# Nanobody design against a BlaI/MecI/CopY family regulator

The target is a BlaI/MecI/CopY family transcriptional regulator from a Gemmatimonadales bacterium.

Target sequence: MNGLPEDVRTFLHQHVDSVEQLEVLLLLWRAPERGWTSEEVATAVYSHPSSVVRRLAMLLGQGLLREREPGCYQYAPRTADLHDTVTRLDHTYRERRVAVVTLIASKPIENVRAFSDAFRIRRKKEE

Starting nanobody, numbered sequentially along the chain: QVQLQESGGGLEQPGGSLRLSCATSGVISSLNSVGWYRQAPGKQRELVATFLRGGTILYADFVEGRFTISRDNAKNTVYLQMNGLRPEDTAVYYCHATRLNPRIGLVTQYWGQGTQVTVSS

Folding the sequences together gives this model.
Amino acid sequence: MNGLPEDVRTFLHQHVDSVEQLEVLLLLWRAPERGWTSEEVATAVYSHPSSVVRRLAMLLGQGLLREREPGCYQYAPRTADLHDTVTRLDHTYRERRVAVVTLIASKPIENVRAFSDAFRIRRKKEE
Amino acid sequence: QVQLQESGGGLEQPGGSLRLSCATSGVISSLNSVGWYRQAPGKQRELVATFLRGGTILYADFVEGRFTISRDNAKNTVYLQMNGLRPEDTAVYYCHATRLNPRIGLVTQYWGQGTQVTVSS
């Protein structure tokens, strides 16, 4: 079984709980200079604004977005390494769609009570 | 502000070769990424090949070893050697670069104007 790059696997494990969240991230990554409202994002990813608002909040807390003004989100990765990982993630998702979706679907999902926990801004590799 | 200018596109027969060049107005080593995308009519732009920071290279799977990206830092030029051309490679090829300001996380994209590659069927 191959061949998701290690940084992509780690990123998906740590930061991506759903295909919707992945698609929201990559939408904004594709147009990094644009600010987006939750309504615009929801339209672009064929979803509902209430779900998208939650995904945007998660990505913001993970240091992948900034809020330019209230309700206006922009791709803003905290580090160059994080940006490289997201670039490789987009490439990997396009080339290995089923593998990426399968990895996301196989992650442990904590119960609803834990979903509001703040996500880590950054996680160093432990090995 | 980084300016990108492509050259080297043209018409080729299947199995032929082309070499694309992208002259950059900035220092290539200061960019977070620099490389090539392509867009065929009716399709979205797609990555062909790019350098990432530190010199790591990504290639799209469709390249299948036929294309090689390279750079000359002294000339601030990036190249795409395209061998074994196929009709499916027909597209506008764009030079693309990004620069990250790590202080605020701002990513700036730069696109060239594109160069047409046409491979006859």

All structures and outcomes here come from computer prediction, and none has been measured in a lab.

## 1. N32Y

N32Y is a far poorer predicted binder than the starting design. In CDR1, N32 hydrogen-bonds to the target's helical residue D84, whereas the tyrosine variant has no reliable placement. The large ring may not fit where the small amide does.

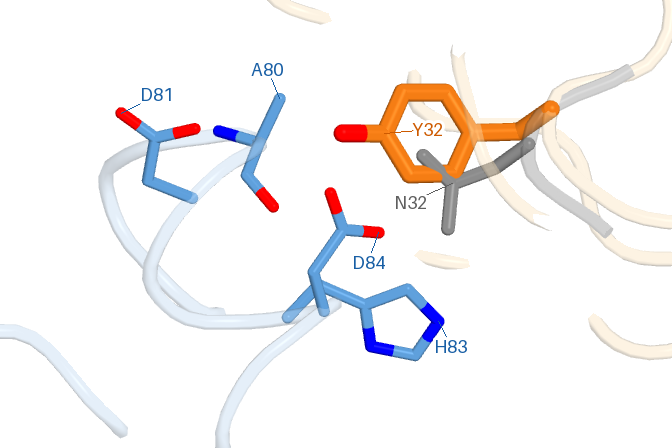
N32Y near target A80, D81, H83 and D84, with the old side chain gray, the new one orange and target residues blue. Only one of the repeated predictions is pictured each time, with dashes for its possible hydrogen bonds; the text counts only contacts that most of the models share.

## 2. G105N

G105N comes out far behind in the prediction. This CDR3 glycine only grazes target Y75, A76 and P77, yet with asparagine the binding mode becomes uncertain. The loop may need glycine's small size or backbone freedom.

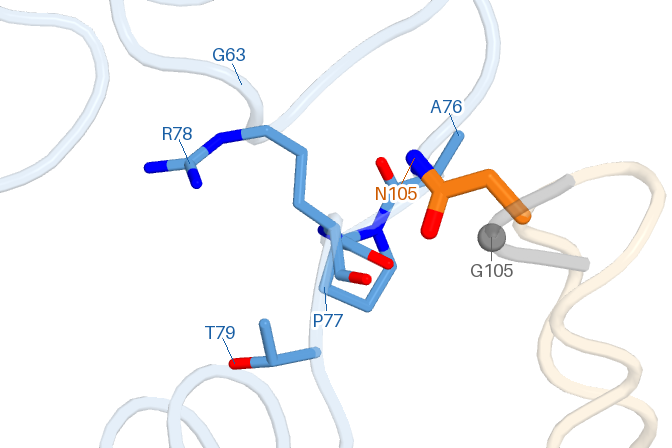
G105N, overlaid on the starting pose, near target A76, P77 and R78.

## 3. L52N

L52N is predicted to impair binding severely. The CDR2 leucine rests against target D84. Asparagine is similar in size but polar, and no dependable complex emerges, suggesting that nonpolar packing matters here even beside an acidic residue.

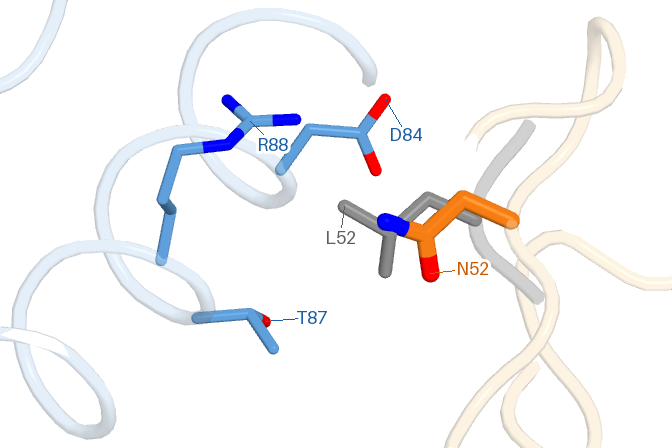
L52N, overlaid on the starting pose, near target D84, T87 and R88.

## 4. P102K and V107L

Together, P102K and V107L are expected to hurt greatly. In CDR3, P102 brushes target R78, while V107 nestles among target P32, Y75, P77 and H83. The variant cannot be placed with confidence. Lysine could repel the arginine, or leucine could overfill valine's site, but the two effects cannot be separated.

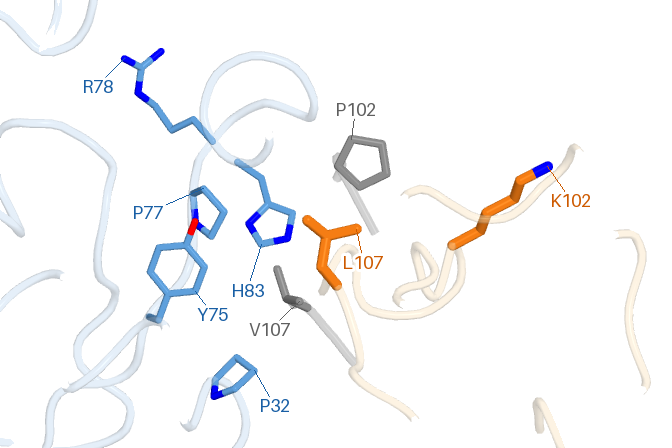
P102K and V107L, overlaid on the starting pose, near target P32, Y75, P77, R78 and H83.

## 5. G105D

The predicted effect of G105D is strongly negative. The glycine's light contact with target Y75 through P77 gives way to an uncertain pose, although target R78 might offer aspartate a charge partner. As with asparagine, adding a side chain may disturb the loop.

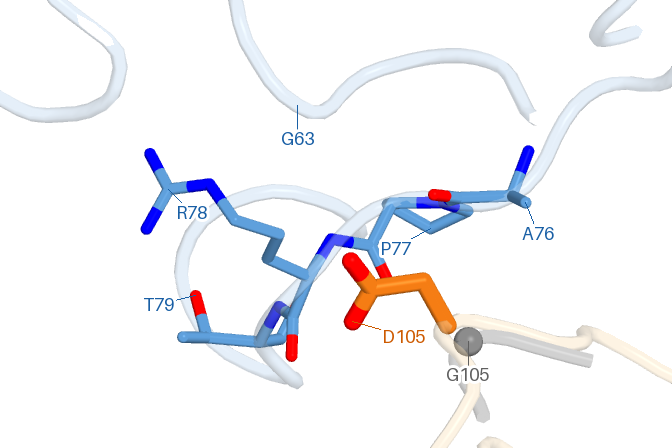
G105D, overlaid on the starting pose, near target A76, P77 and R78.

## 6. L52Y

L52Y falls far behind in the prediction. Leucine lies against target D84, but tyrosine yields no trustworthy arrangement. Taken with L52N, this suggests a preference for a moderately sized aliphatic side chain.

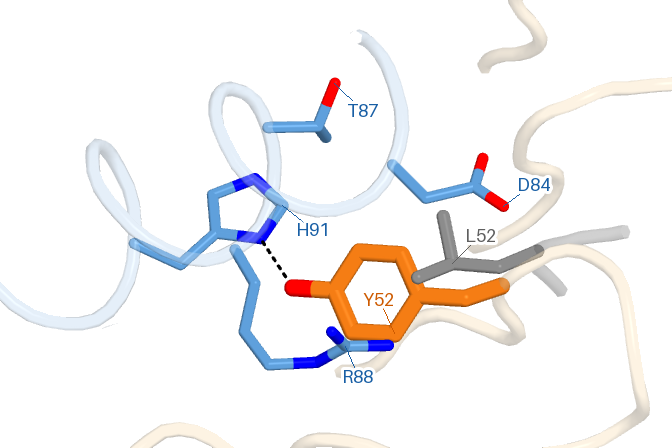
L52Y near target D84, T87, R88 and H91.

## 7. I104T

I104T is a better predicted binder and becomes the current lead. Both isoleucine and threonine at this CDR3 position only skim target A76. Elsewhere, binder L52 gains packing against target T87, and binder L100 against target H83. The benefit may be indirect, with the smaller, more polar residue letting the loop settle differently.

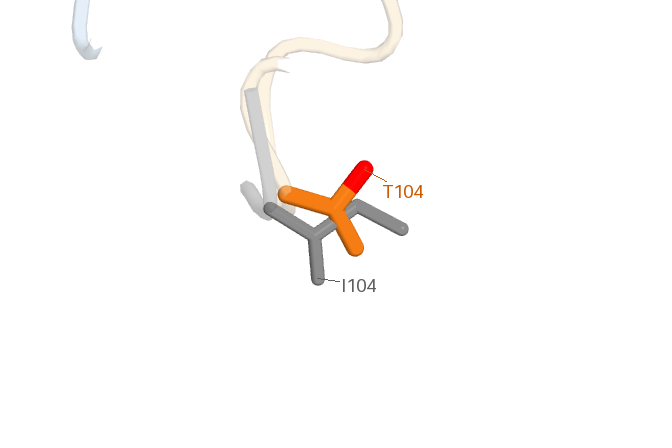
I104T, with no target residue close enough to be drawn.

## 8. L58A

Against the current lead, L58A is expected to hurt badly. This CDR2 leucine leans on target R88 and H91, about a helical turn apart. Alanine probably cannot cover that surface, and the variant has no well-defined pose.

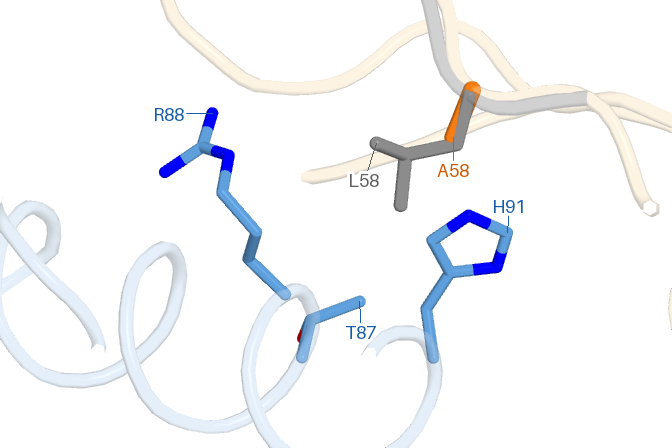
L58A, overlaid on the lead's pose, near target T87, R88 and H91.

## 9. L52K and T56I

The pair L52K and T56I gives a much poorer predicted binder. In the lead's CDR2, L52 packs against target D84 and T87, and T56 just reaches target R88. The variant's placement is unreliable. Losing L52 is a plausible cause given the earlier substitutions, but T56I may also contribute.

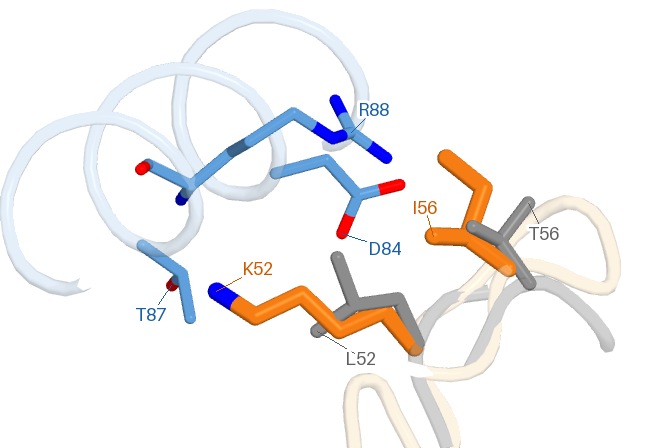
L52K and T56I, overlaid on the lead's pose, near target D84, T87 and R88.

## 10. G54S and L106I

G54S with L106I is predicted to improve binding, and both join I104T in the current lead. In CDR2, G54 has no consistent target contact, while serine hydrogen-bonds to target D84 through both backbone and side chain. In CDR3, L106 packs against target R66 and Q74, and isoleucine keeps only R66. A hydroxyl suits a carboxylate, so the new bonds are a reasonable explanation, though neither edit is tested alone.

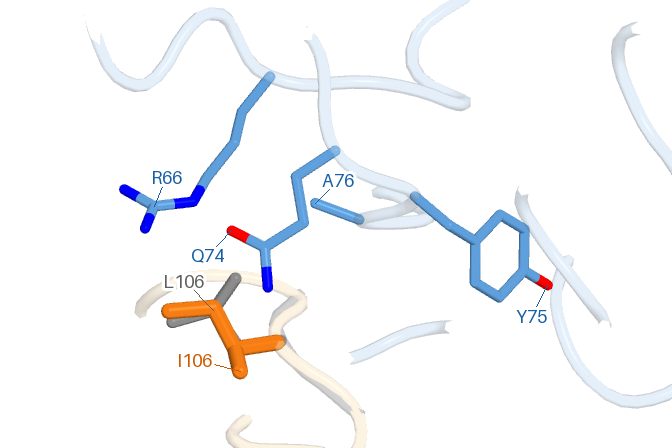
L106I near target R66, Q74, Y75 and A76.

## 11. T56W and G105W

Combined, T56W and G105W have a large negative predicted effect. Light touches become real packing: binder W56 against target R88, and binder W105 against target A76, P77 and R78. However, binder L100 trades target H83 for A80, and binder Q109 loses its backbone hydrogen bond to target E33. The rings may push CDR3 out of position, though neither can be blamed individually.

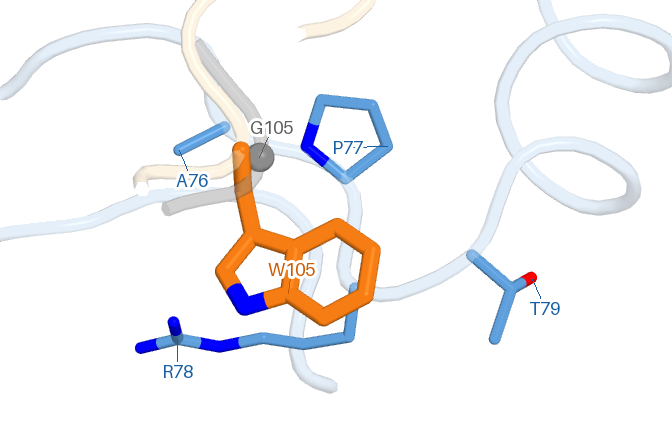
G105W near target A76, P77, R78 and T79.

## 12. L100H

L100H is predicted to impair binding sharply. The CDR3 leucine sits against target P77 and H83, while the histidine variant finds no convincing pose. A small polar ring may be a poor substitute for hydrophobic bulk.

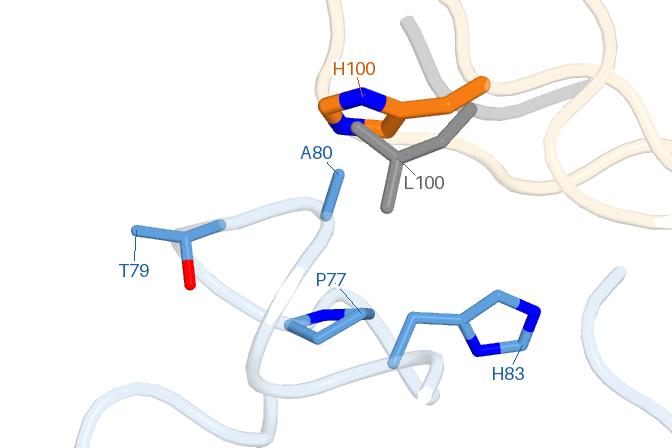
L100H, overlaid on the lead's pose, near target P77, T79, A80 and H83.

## 13. L100F

L100F comes out about level in the prediction, so the current lead keeps leucine. Phenylalanine retains the contact with target P77 and exchanges H83 for T79 and A80. A nonpolar ring appears acceptable, with gains and losses roughly cancelling.

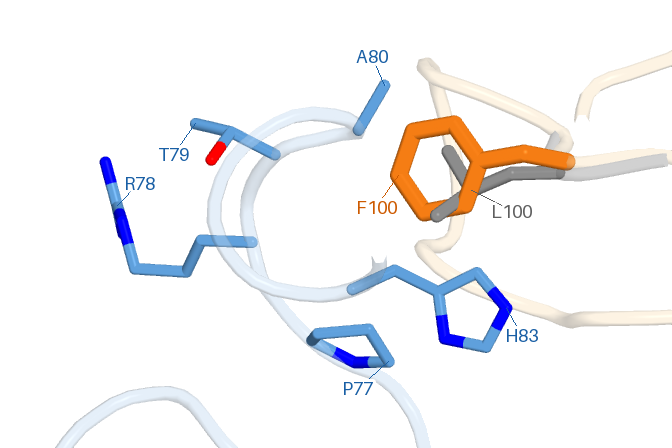
L100F near target P77, T79, A80 and H83.

## 14. T98N

The predicted effect of T98N is neutral, and the edit is not kept. In CDR3, threonine scarcely meets target H83, whereas asparagine hydrogen-bonds to it. The new bond may only repay the cost of displacing water.

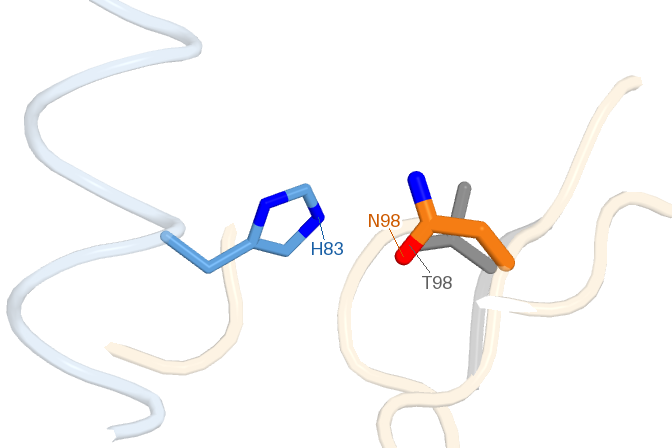
T98N near target H83.

## 15. L58D

L58D is a poorer predicted binder than the current lead. Aspartate replaces leucine's packing on target R88 and H91 with a hydrogen bond to H91, and binder Y59 loses its backbone bond to that histidine. Binder L47 gains packing on target H91, while binder T98 and Q109 gain hydrogen bonds to target H83 and the R30 backbone, respectively. These apparently do not compensate for the lost nonpolar cover.

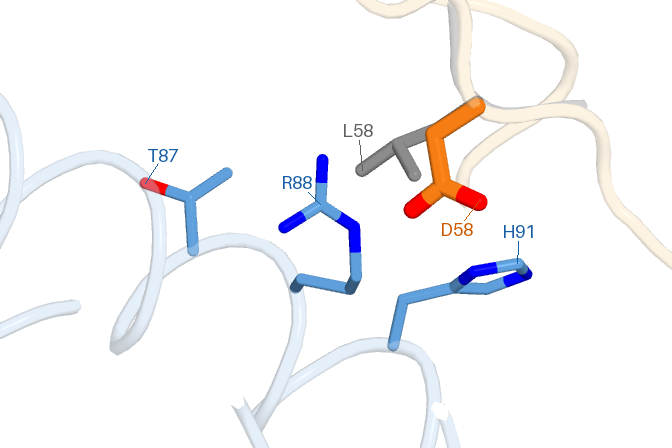
L58D near target T87, R88 and H91.

## 16. L100W

L100W comes out ahead in the prediction and is carried forward. Where leucine packs against target P77 and H83, tryptophan spreads over R78, T79 and A80 and hydrogen-bonds to the P77 backbone. Binder L47 also gains packing on target H91, and binder Q109 bonds to the target's R30 backbone. Indole may succeed by combining a broad nonpolar face with a hydrogen-bond donor, since phenylalanine lacks the donor and histidine the broad face.

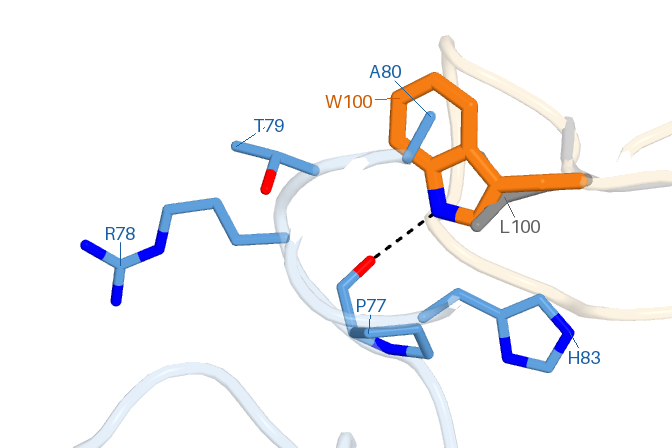
L100W near target P77, R78, T79, A80 and H83.

## What the predictions favor

The best design carries G54S, L100W, I104T and L106I. It is a far better predicted binder than the starting nanobody, and its interface is modelled with confidence.

Final sequence: QVQLQESGGGLEQPGGSLRLSCATSGVISSLNSVGWYRQAPGKQRELVATFLRSGTILYADFVEGRFTISRDNAKNTVYLQMNGLRPEDTAVYYCHATRWNPRTGIVTQYWGQGTQVTVSS

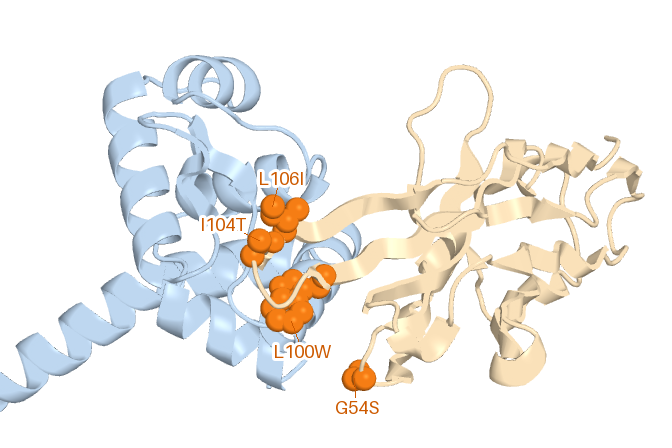
The whole final complex, with the target pale blue, the binder pale orange and side chains that differ from the start as orange spheres.

Along the target helix from A80 to E95, the predictions favor aliphatic packing flanked by polar contacts. Binder L52 covers target D84 and T87, and binder L58 covers target R88 and H91. Every variant replacing either leucine falls behind. Nearby, binder R53 forms a salt bridge with target D81, and binder S54, T56 and Y59 hydrogen-bond to target D84, R88 and H91, respectively. The small amide of binder N32, which ends up against target H83, is preferred to tyrosine.

On the neighboring target loops, the predictions favor a large aromatic with a hydrogen-bond donor at binder position 100, facing target P77 through A80. Binder V107 sits among target P32, Y75, P77 and H83, and binder Q109 bonds to target R30 and E33, though neither position is tested alone. Threonine is preferred to isoleucine at binder position 104, and glycine fares best at 105.

The edits to avoid are replacements of binder L52 or L58, tyrosine at 32, histidine at 100 and added side chains at 105. Extra packing or a new hydrogen bond is no guarantee of better predicted binding, especially when existing contacts are lost.